# A nanobody against a Bacillales 2OG-Fe dioxygenase

## The starting interface

The starting design is a 123-residue nanobody that sits against a 2OG-Fe dioxygenase from Bacillales, using all three CDRs and part of its framework. All structures and binding effects here are computed, not measured.

Target: MKVLHKRHLLEEKGYSRFHLAEEITDLDVDLYLKALEKEFENLPIDPYAVNKNRYRRYSRAIIMPWSKKIEWLPNYHLNGTPVCEYFQGRFNREYLEDYRAFAPLSDAVKANPLLHRIIQYDFEMTFWDDRELILPIHVGVHFVKMLAETDQDQSVASPDHIHQDGEPFTFVHLIARRNVAGGINTIATTECAGKRREEVDEQLIIEEFELKEPLESYGVCDKMVSHYVSAVKKGPDAVPGERSAILIDYTPLITCLN

Starting nanobody: QLQLVETGGGLVKPGGSLRLSCVVSGFTVSKLWLAWVRQAPGKELEWVSSIIAYADFKYYEDSVKGRFTISTDNAKNTLYLQMSSLKPEDTAVYYCARLYIWAYDEANDPTHWGQGTQVTVSS

Structure prediction before any mutation:
Amino acid sequence: MKVLHKRHLLEEKGYSRFHLAEEITDLDVDLYLKALEKEFENLPIDPYAVNKNRYRRYSRAIIMPWSKKIEWLPNYHLNGTPVCEYFQGRFNREYLEDYRAFAPLSDAVKANPLLHRIIQYDFEMTFWDDRELILPIHVGVHFVKMLAETDQDQSVASPDHIHQDGEPFTFVHLIARRNVAGGINTIATTECAGKRREEVDEQLIIEEFELKEPLESYGVCDKMVSHYVSAVKKGPDAVPGERSAILIDYTPLITCLN
Amino acid sequence: QLQLVETGGGLVKPGGSLRLSCVVSGFTVSKLWLAWVRQAPGKELEWVSSIIAYADFKYYEDSVKGRFTISTDNAKNTLYLQMSSLKPEDTAVYYCARLYIWAYDEANDPTHWGQGTQVTVSS
């Protein structure tokens, strides 16, 4: 029961590290992973990135807690272009009262069996109040590529500070890493949120690590820990540095019954 | 202020039909994610159907597919649930609700439920 053990760690410690290649054994993982990697070759520029060196697509789905069935939600069109809105509320200071609109995932990616299995696996690690499970759970799926073309380039996947995202659960799955320096993951106590990595007492750092292998992964329970990823820089080779990951977040469709 | 008022419940024989209405005040129905949820006597709440109104995107719990239809009428600012081929197990109080996606919200959220309307399917 490997997923139940990982769920126990997430619930106890607020984060869990795992390797999807070791967890998903009933699919031709290499075949379907190659198809996901192809989507990263065609990601458009993230229009909200400060340095214009982050590439992103985003789509929404729901997962039915009782059946684990996944349904992708519709896009709408902005000036004839399909987009998907991402709203993070007050936890994203750049866009506190605005949503961000991104290009959606391709239909081929939405139909990819490995992506579906990953969404289901990550959901099984999550834990909820019974009332939250009455309705379908919202799933946000981001494909994010960070690129550093020169020794002076840096690419940032998240704020410059240690933070919490606002979504109850977020998972990160490495897809590709080529010629990268930096991109170090930090898990810290929640009082570190809002502080720069170098400003915090080392005793408040729970773990630091690098994702190195395809499908090497971690998940966080947002209310229990804070987290940070350092800038992605070009490594020593003469080719660009690239870090490509799938981020999946889970949010209840909140209802109040008086 | 968002308000949701359900009407249209009642007593109906098995195989019959009923249409529930949820009149929305304070917001334009076309901008909302809306759901029907029900609670049978002695049972927990159960999701029935949802609509993303601006996209006319509808989805249903498996036991009601093909029998129930969710819809909106923008002119009347109203959500509907058309129920047909009703069964005794459909007996419940039916609520309409506004859904939204918020994490870690401290205030009472704008997610609201109506007061419900009773549907009884009995011989």
């Amino acid at each position: 029961m490997k997923v139940l053990h990982k769920r126990h760690l997430l619930e106890e410690k607020g984060y869990s590290r795992f390797h999807l290649a070791e967890e998903i054994t009933d699919l031709d993982v290499d075949l379907y992973l190659k198809a996901l990697e192809k989507e990263f070759e065609n990601l458009p520029i993230d229009p909200y990135a400060v340095n214009k060196n982050r590439y992103r697509r985003y789509s929404r789905a729901i997962i039915m807690p009782w059946s684990k069935k996944i349904e992708w939600l519709p896009n709408y069109h902005l000036n004839g272009t399909p987009v998907c809105e991402y709203f993070q509320g007050r936890f994203n200071r750049e866009y506190l009262e605005d949503y961000r609109a991104f290009a959606p995932l391709s239909d081929a990616v939405k139909a990819n069996p490995l992506l579906h299995r990953i969404i289901q696996y990550d959901f099984e690690m999550t834990f909820w109040d019974d009332r939250e499970l009455i309705l379908p759970i919202h799933v946000g799926v981001h494909f994010v590529k960070m690129l550093a073309e020169t020794d002076q380039d840096q690419s940032v996947a998240s704020p410059d500070h240690i933070h919490q995202d606002g979504e109850p659960f977020t998972f990160v799955h490495l897809i590709a890493r080529r010629n990268v320096a930096g991109g170090i993951n930090t898990i810290a106590t929640t009082e570190c949120a809002g502080k720069r990595r170098e400003e915090v007492d080392e005793q408040l750092i729970i773990e630091e690590f690098e994702l190195k292998e395809p499908l090497e992964s971690y998940g966080v329970c947002d209310k229990m820990v804070s987290h940070y990823v350092s800038a992605v820089k070009k490594g020593p080779d003469a080719v660009p540095g690239e870090r490509s990951a799938i981020l999946i977040d889970y949010t209840p469709l909140i209802t109040c019954l008086n | 202020q968002l308000q949701l008022v359900e009407t249209g419940g009642g007593l109906v024989k098995p195989g019959g039909s009923l249409r529930l209405s949820c009149v929305v005040s304070g917001f334009t129905v076309s901008k909302l994610w809306l759901a029907w949820v029900r609670q049978a006597p002695g049972k927990e709440l159960e999701w029935v159907s949802s609509i993303i109104a601006y996209a006319d995107f509808k989805y249903y719990e498996d036991s009601v597919k093909g029998r129930f239809t969710i819809s909106t009428d923008n002119a009347k600012n109203t959500l509907y649930l058309q129920m047909s081929s009703l069964k005794p197990e459909d007996t419940a109080v039916y609520y309409c609700a506004r859904l939204y996606i918020w994490a870690y919200d401290e205030a009472n959220d704008p997610t609201h439920w109506g007061q419900g309307t009773q549907v009884t399917v009995s011989s």

Numbering runs sequentially along each chain and follows no antibody scheme. The binder's CDR2 lies on target L73 and P74, while CDR1 and CDR3 meet target H138 and L253. In the framework, W47 rests against target M64, W66, L135 and P136. Each step applies its swaps to the incumbent, the best design so far.

## The CDR2 and CDR3 loops

Step 1 makes I52L, Y59M, A103V and E106I, and predicted affinity decreases sharply. In the incumbent, I52 rests on target L73 and P74, and Y59 on target I62, while binder A103 and E106 only graze the surface. The variant cannot be placed reliably, so its contacts are unknown. The starting design stays.

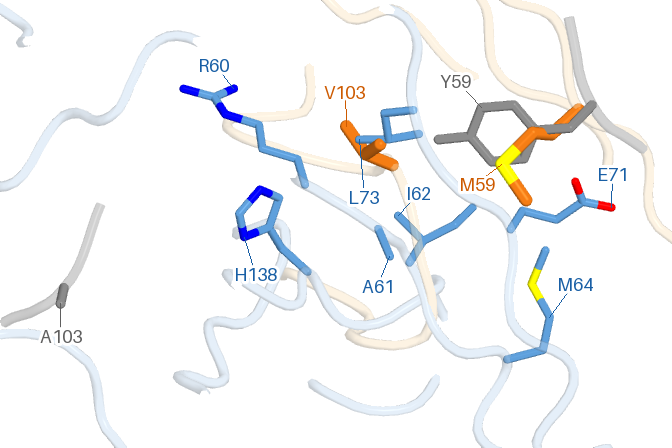
Y59M and A103V are overlaid on the incumbent's pose near target I62, M64 and H138, with old side chains gray, new ones orange and target residues blue. These views use one predicted model apiece and draw its polar contacts as dashes; the discussion ignores those that don't recur across predictions.

Step 2 pairs I52L with Y104H and underperforms badly in silico. Binder Y104 lies against target G166, D222 and K223 and hydrogen-bonds to the K223 backbone. A shorter histidine might not reach as far, but no dependable pose emerges, and I52L could equally be responsible.

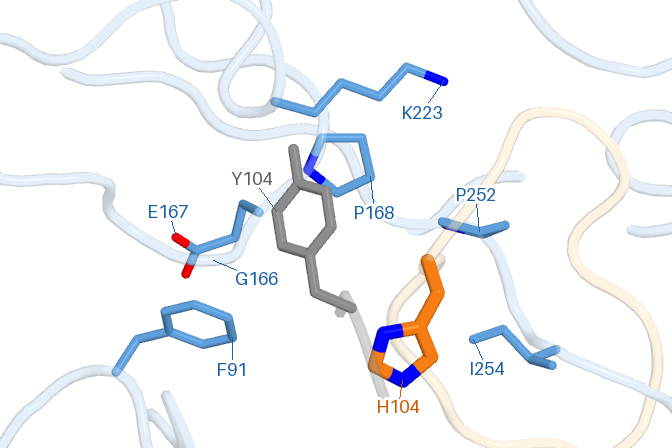
Y104H is overlaid on the incumbent's pose near target F91, G166 and K223.

With Y54R and I101N in step 3, predicted affinity decreases steeply. Binder Y54 leans on target Y76, and binder I101 on the target strand residues H138 and T251. Both swaps put more polar groups at packing sites, a plausible cost, though the new binding mode is unresolved.

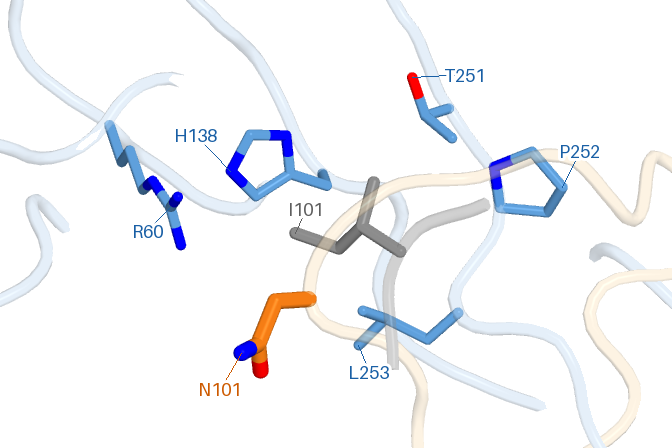
I101N is superposed on the incumbent's pose beside target H138, T251 and L253.

Step 4, A103P with Y104G, also underperforms by a wide margin in silico. Glycine removes the ring that meets target G166, D222 and K223, and proline restricts the adjacent backbone. The loop may change shape, but the modelled complex is too uncertain to tell.

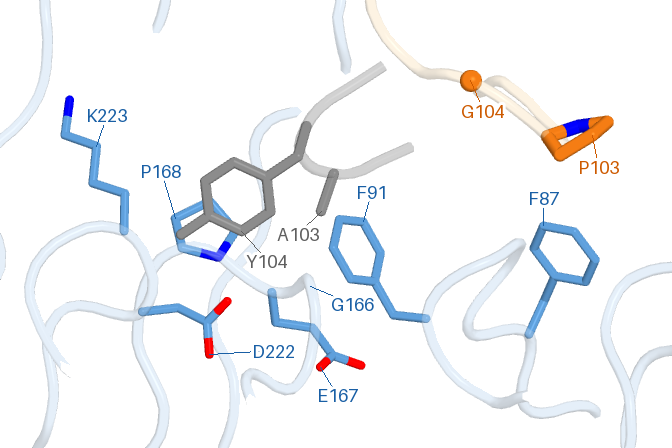
Y104G and A103P are laid onto the incumbent's pose near target G166, D222 and K223.

Step 5 brings F57I and I101V, and predicted affinity decreases greatly. Binder F57 covers target L73 and P74, and binder I101 reaches target H138 and T251. Both replacements are hydrophobic but smaller, so size and shape may matter, although there is no trustworthy pose to check.

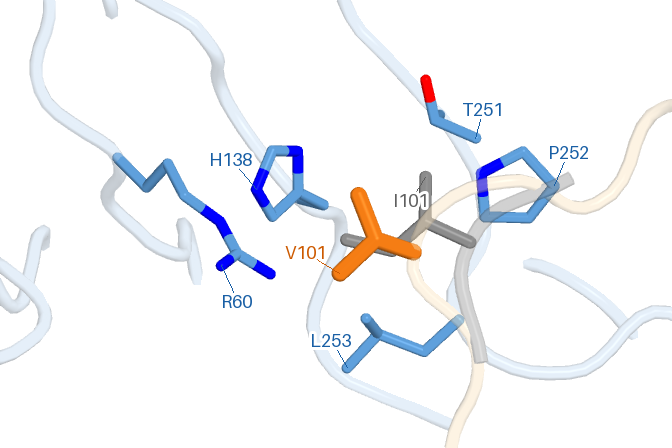
I101V is shown with target R60, H138 and T251.

Step 6 combines A55L, F57E, Y59D and Y104M, and the variant heavily underperforms in silico. The three original CDR2 residues together cover target I62, L73 and P74, a nonpolar patch where two carboxylates would probably be costly to bury. Methionine also lacks the hydroxyl of binder Y104. No reliable placement is found.

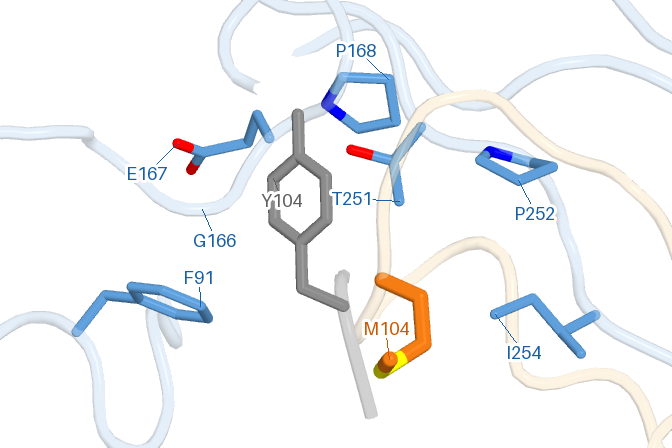
Y104M is overlaid on the incumbent's pose near target F91, G166 and P168.

## CDR1 and CDR2 at target L73

In step 7, W33Y and I52P go in, and predicted affinity decreases sharply. Binder W33 spans target L73, H138 and L253, and binder I52 shares that L73 contact. A smaller ring and a proline could disturb this packing, but the variant's position is undetermined.

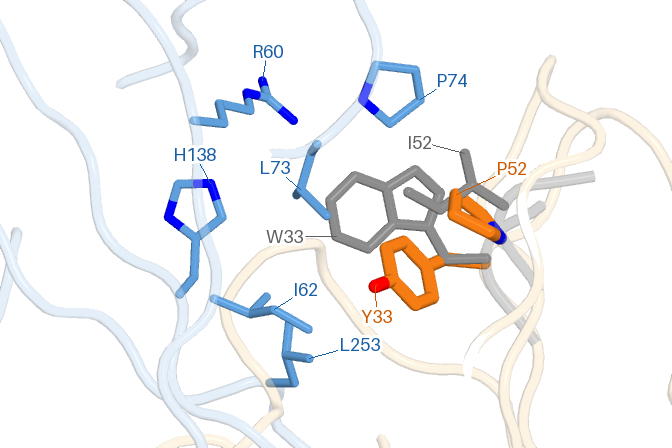
W33Y and I52P are superposed on the incumbent's pose by target L73, P74, H138 and L253.

Step 8 tries I52L with E106M and strongly underperforms in silico, again without a settled pose. Binder E106 only brushes target R90, so suspicion falls on leucine, whose different branching may fit target L73 and P74 poorly. All three I52L variants so far lose, though none carries it alone.

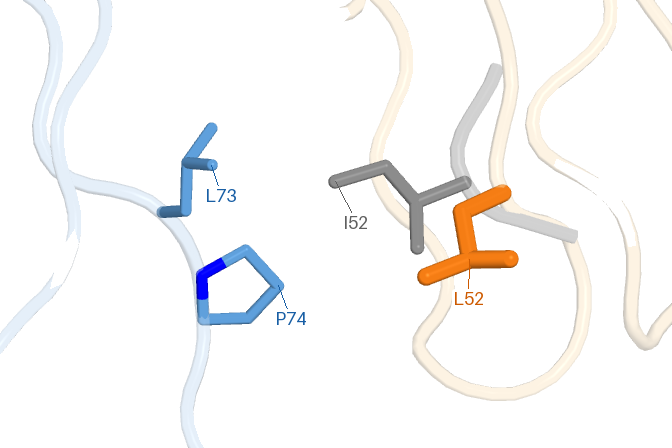
I52L is laid onto the incumbent's pose against target L73 and P74.

## CDR3 and its neighbours near target L253

Step 9 makes Y100F and A103V, and predicted affinity decreases steeply. Binder Y100 only skims target P252 to I254, and binder A103 skims target G166 to P168. Such light contacts do not explain the loss, and the variant has no credible pose. The starting design remains the incumbent.

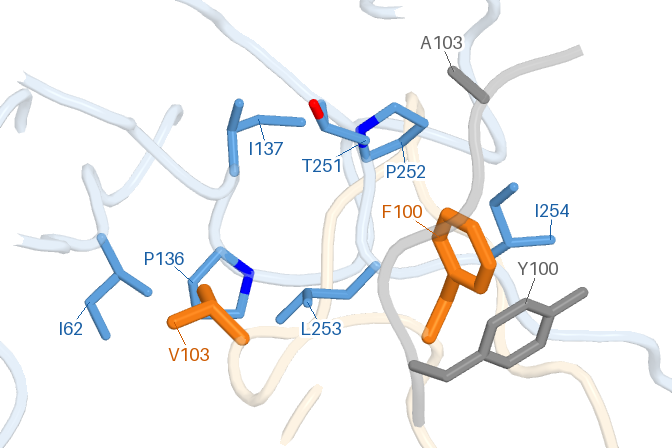
Y100F and A103V are overlaid on the incumbent's pose near target P252, L253 and I254.

Step 10 makes L99E and Y104F, and predicted affinity increases greatly. Binder E99 keeps leucine's contacts with target L135 and L253, presumably through its methylene groups. Binder F104, lacking the hydroxyl, gives up the hydrogen bond to target K223 and lies against target F91 instead.

Elsewhere, binder W102 gains contact with target G166 and E167, and binder D62 forms a salt bridge with target K69. The aromatic pairing may help, but neither swap can be credited alone. Both carry forward in the new incumbent.

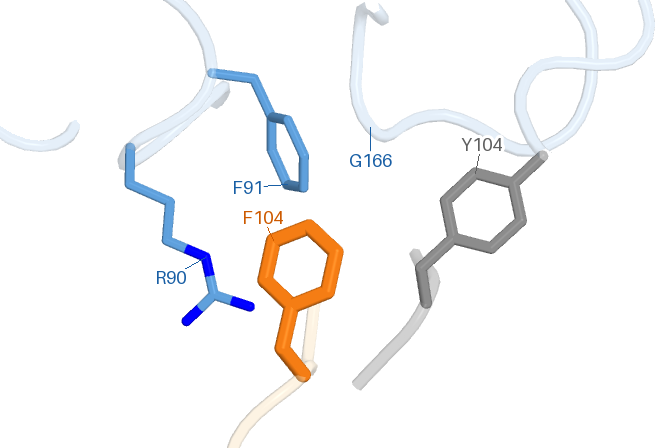
Y104F is shown near target R90, F91 and G166, with the old binder laid onto the new pose.

Step 11 combines W33Q, Y59V, R98N and W102P, and outperforms the incumbent in silico. Of tryptophan's contacts, binder Q33 retains only a light touch on target L253, which binder N98 now also grazes. Binder V59 lets go of target I62 and M64, and position 102 trades target G166 and E167 for H138.

The pose shifts, and binder Y100 settles onto target T251 and L253. Proline may favor a loop shape that offsets the lost aromatic packing, though its share is unknown. All four swaps carry forward.

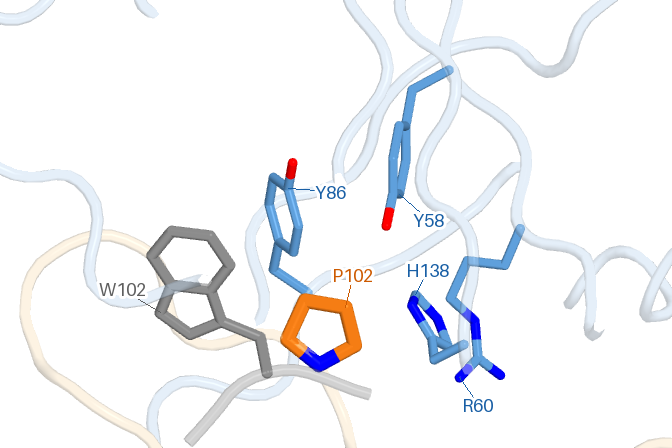
W102P is shown near target R60, Y86 and H138, with the old binder laid onto the new pose.

## CDR2 and binder position 104

With F57H and F104Y in step 12, predicted affinity decreases sharply. Histidine is more polar than the phenylalanine covering target L73 and P74, which may weaken that patch. Binder F104 has no stable target contact in this incumbent, and the variant cannot be placed with confidence, so the hydroxyl's role is unclear.

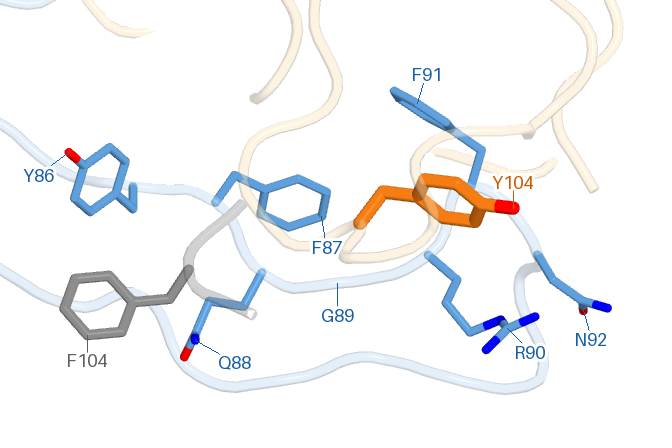
F104Y is overlaid on the incumbent's pose near target F87, R90 and F91.

Step 13 tries F27Y, F57A, F104Y and E106N, and underperforms by a wide margin in silico. Binder A57 keeps target P74 but loses L73, while binder Y104 reaches target F91 and G166. Binder positions 27 and 106 make no lasting contact before or after.

In the shifted pose, binder Y54 meets target F87, binder V59 meets target I62, and binder K65 forms a salt bridge with target E71. These gains apparently fail to compensate, as binder A55 also leaves target P74 and binder Y100 leaves target T251 and L253.

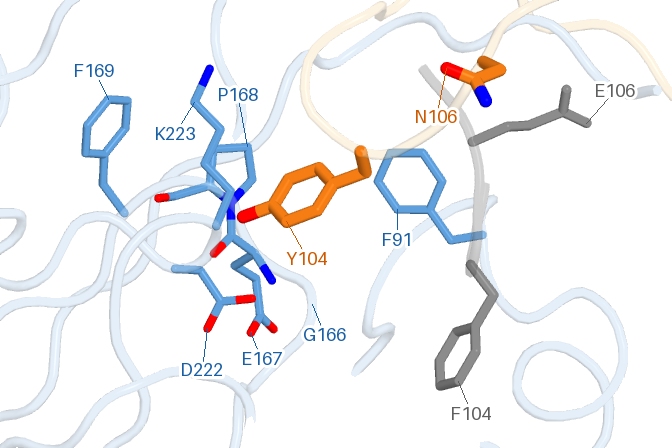
F104Y and E106N are shown near target F91, G166 and K223, with the old binder laid onto the new pose.

Step 14 restores two starting residues through V59Y and F104Y, and predicted affinity decreases greatly. Neither incumbent side chain steadily touches the target, and the variant has no reliable pose, so contacts offer no explanation. The incumbent stays.

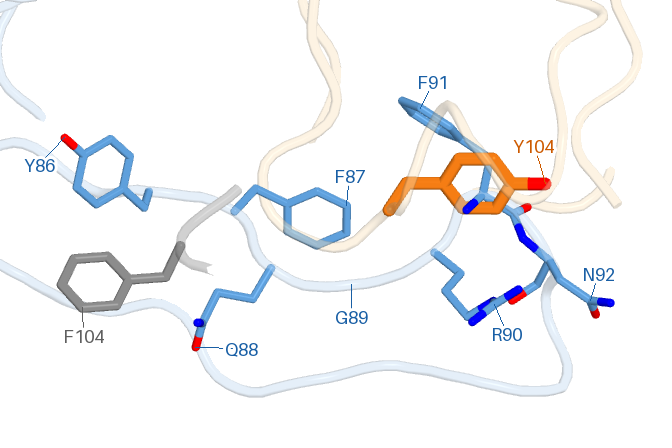
F104Y is superposed on the incumbent's pose beside target Y86 to N92.

## The whole interface

The best design comes from step 11 and far outperforms the start in silico, with a confidently predicted interface. It carries W33Q, Y59V, R98N, L99E, W102P and Y104F.

Final nanobody: QLQLVETGGGLVKPGGSLRLSCVVSGFTVSKLQLAWVRQAPGKELEWVSSIIAYADFKVYEDSVKGRFTISTDNAKNTLYLQMSSLKPEDTAVYYCANEYIPAFDEANDPTHWGQGTQVTVSS

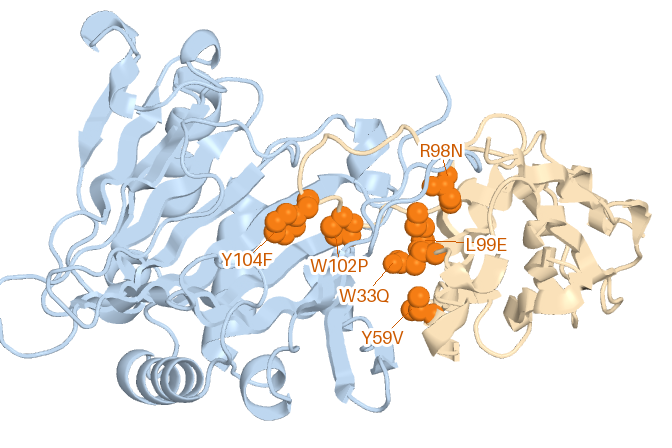
The final complex has the target in pale blue and the binder in pale orange, with side chains that differ from the start as orange spheres.

The predictions favor a largely nonpolar interface. Framework L45 meets target I134, framework W47 covers target M64, W66, L135 and P136, and framework W113 lies on target I254 and L257. Binder T111 touches target I254 and hydrogen-bonds with target T255. No step tests these binder positions.

In CDR2, the favored side chains over target L73 and P74 are branched I52, small A55 and aromatic F57. In CDR3, E99 lies along target L253, P102 rests on target H138, and aromatic Y100 covers target T251 and L253, with a backbone hydrogen bond to the latter. Both improving designs keep binder I101 and carry F104, although neither is a main contact in the final pose.

Because swaps always come in groups, advice on any single position is an inference. On the binder, the predictions argue against leucine or proline at 52, smaller or more polar residues at 57 and 101, and a return to tyrosine at 104.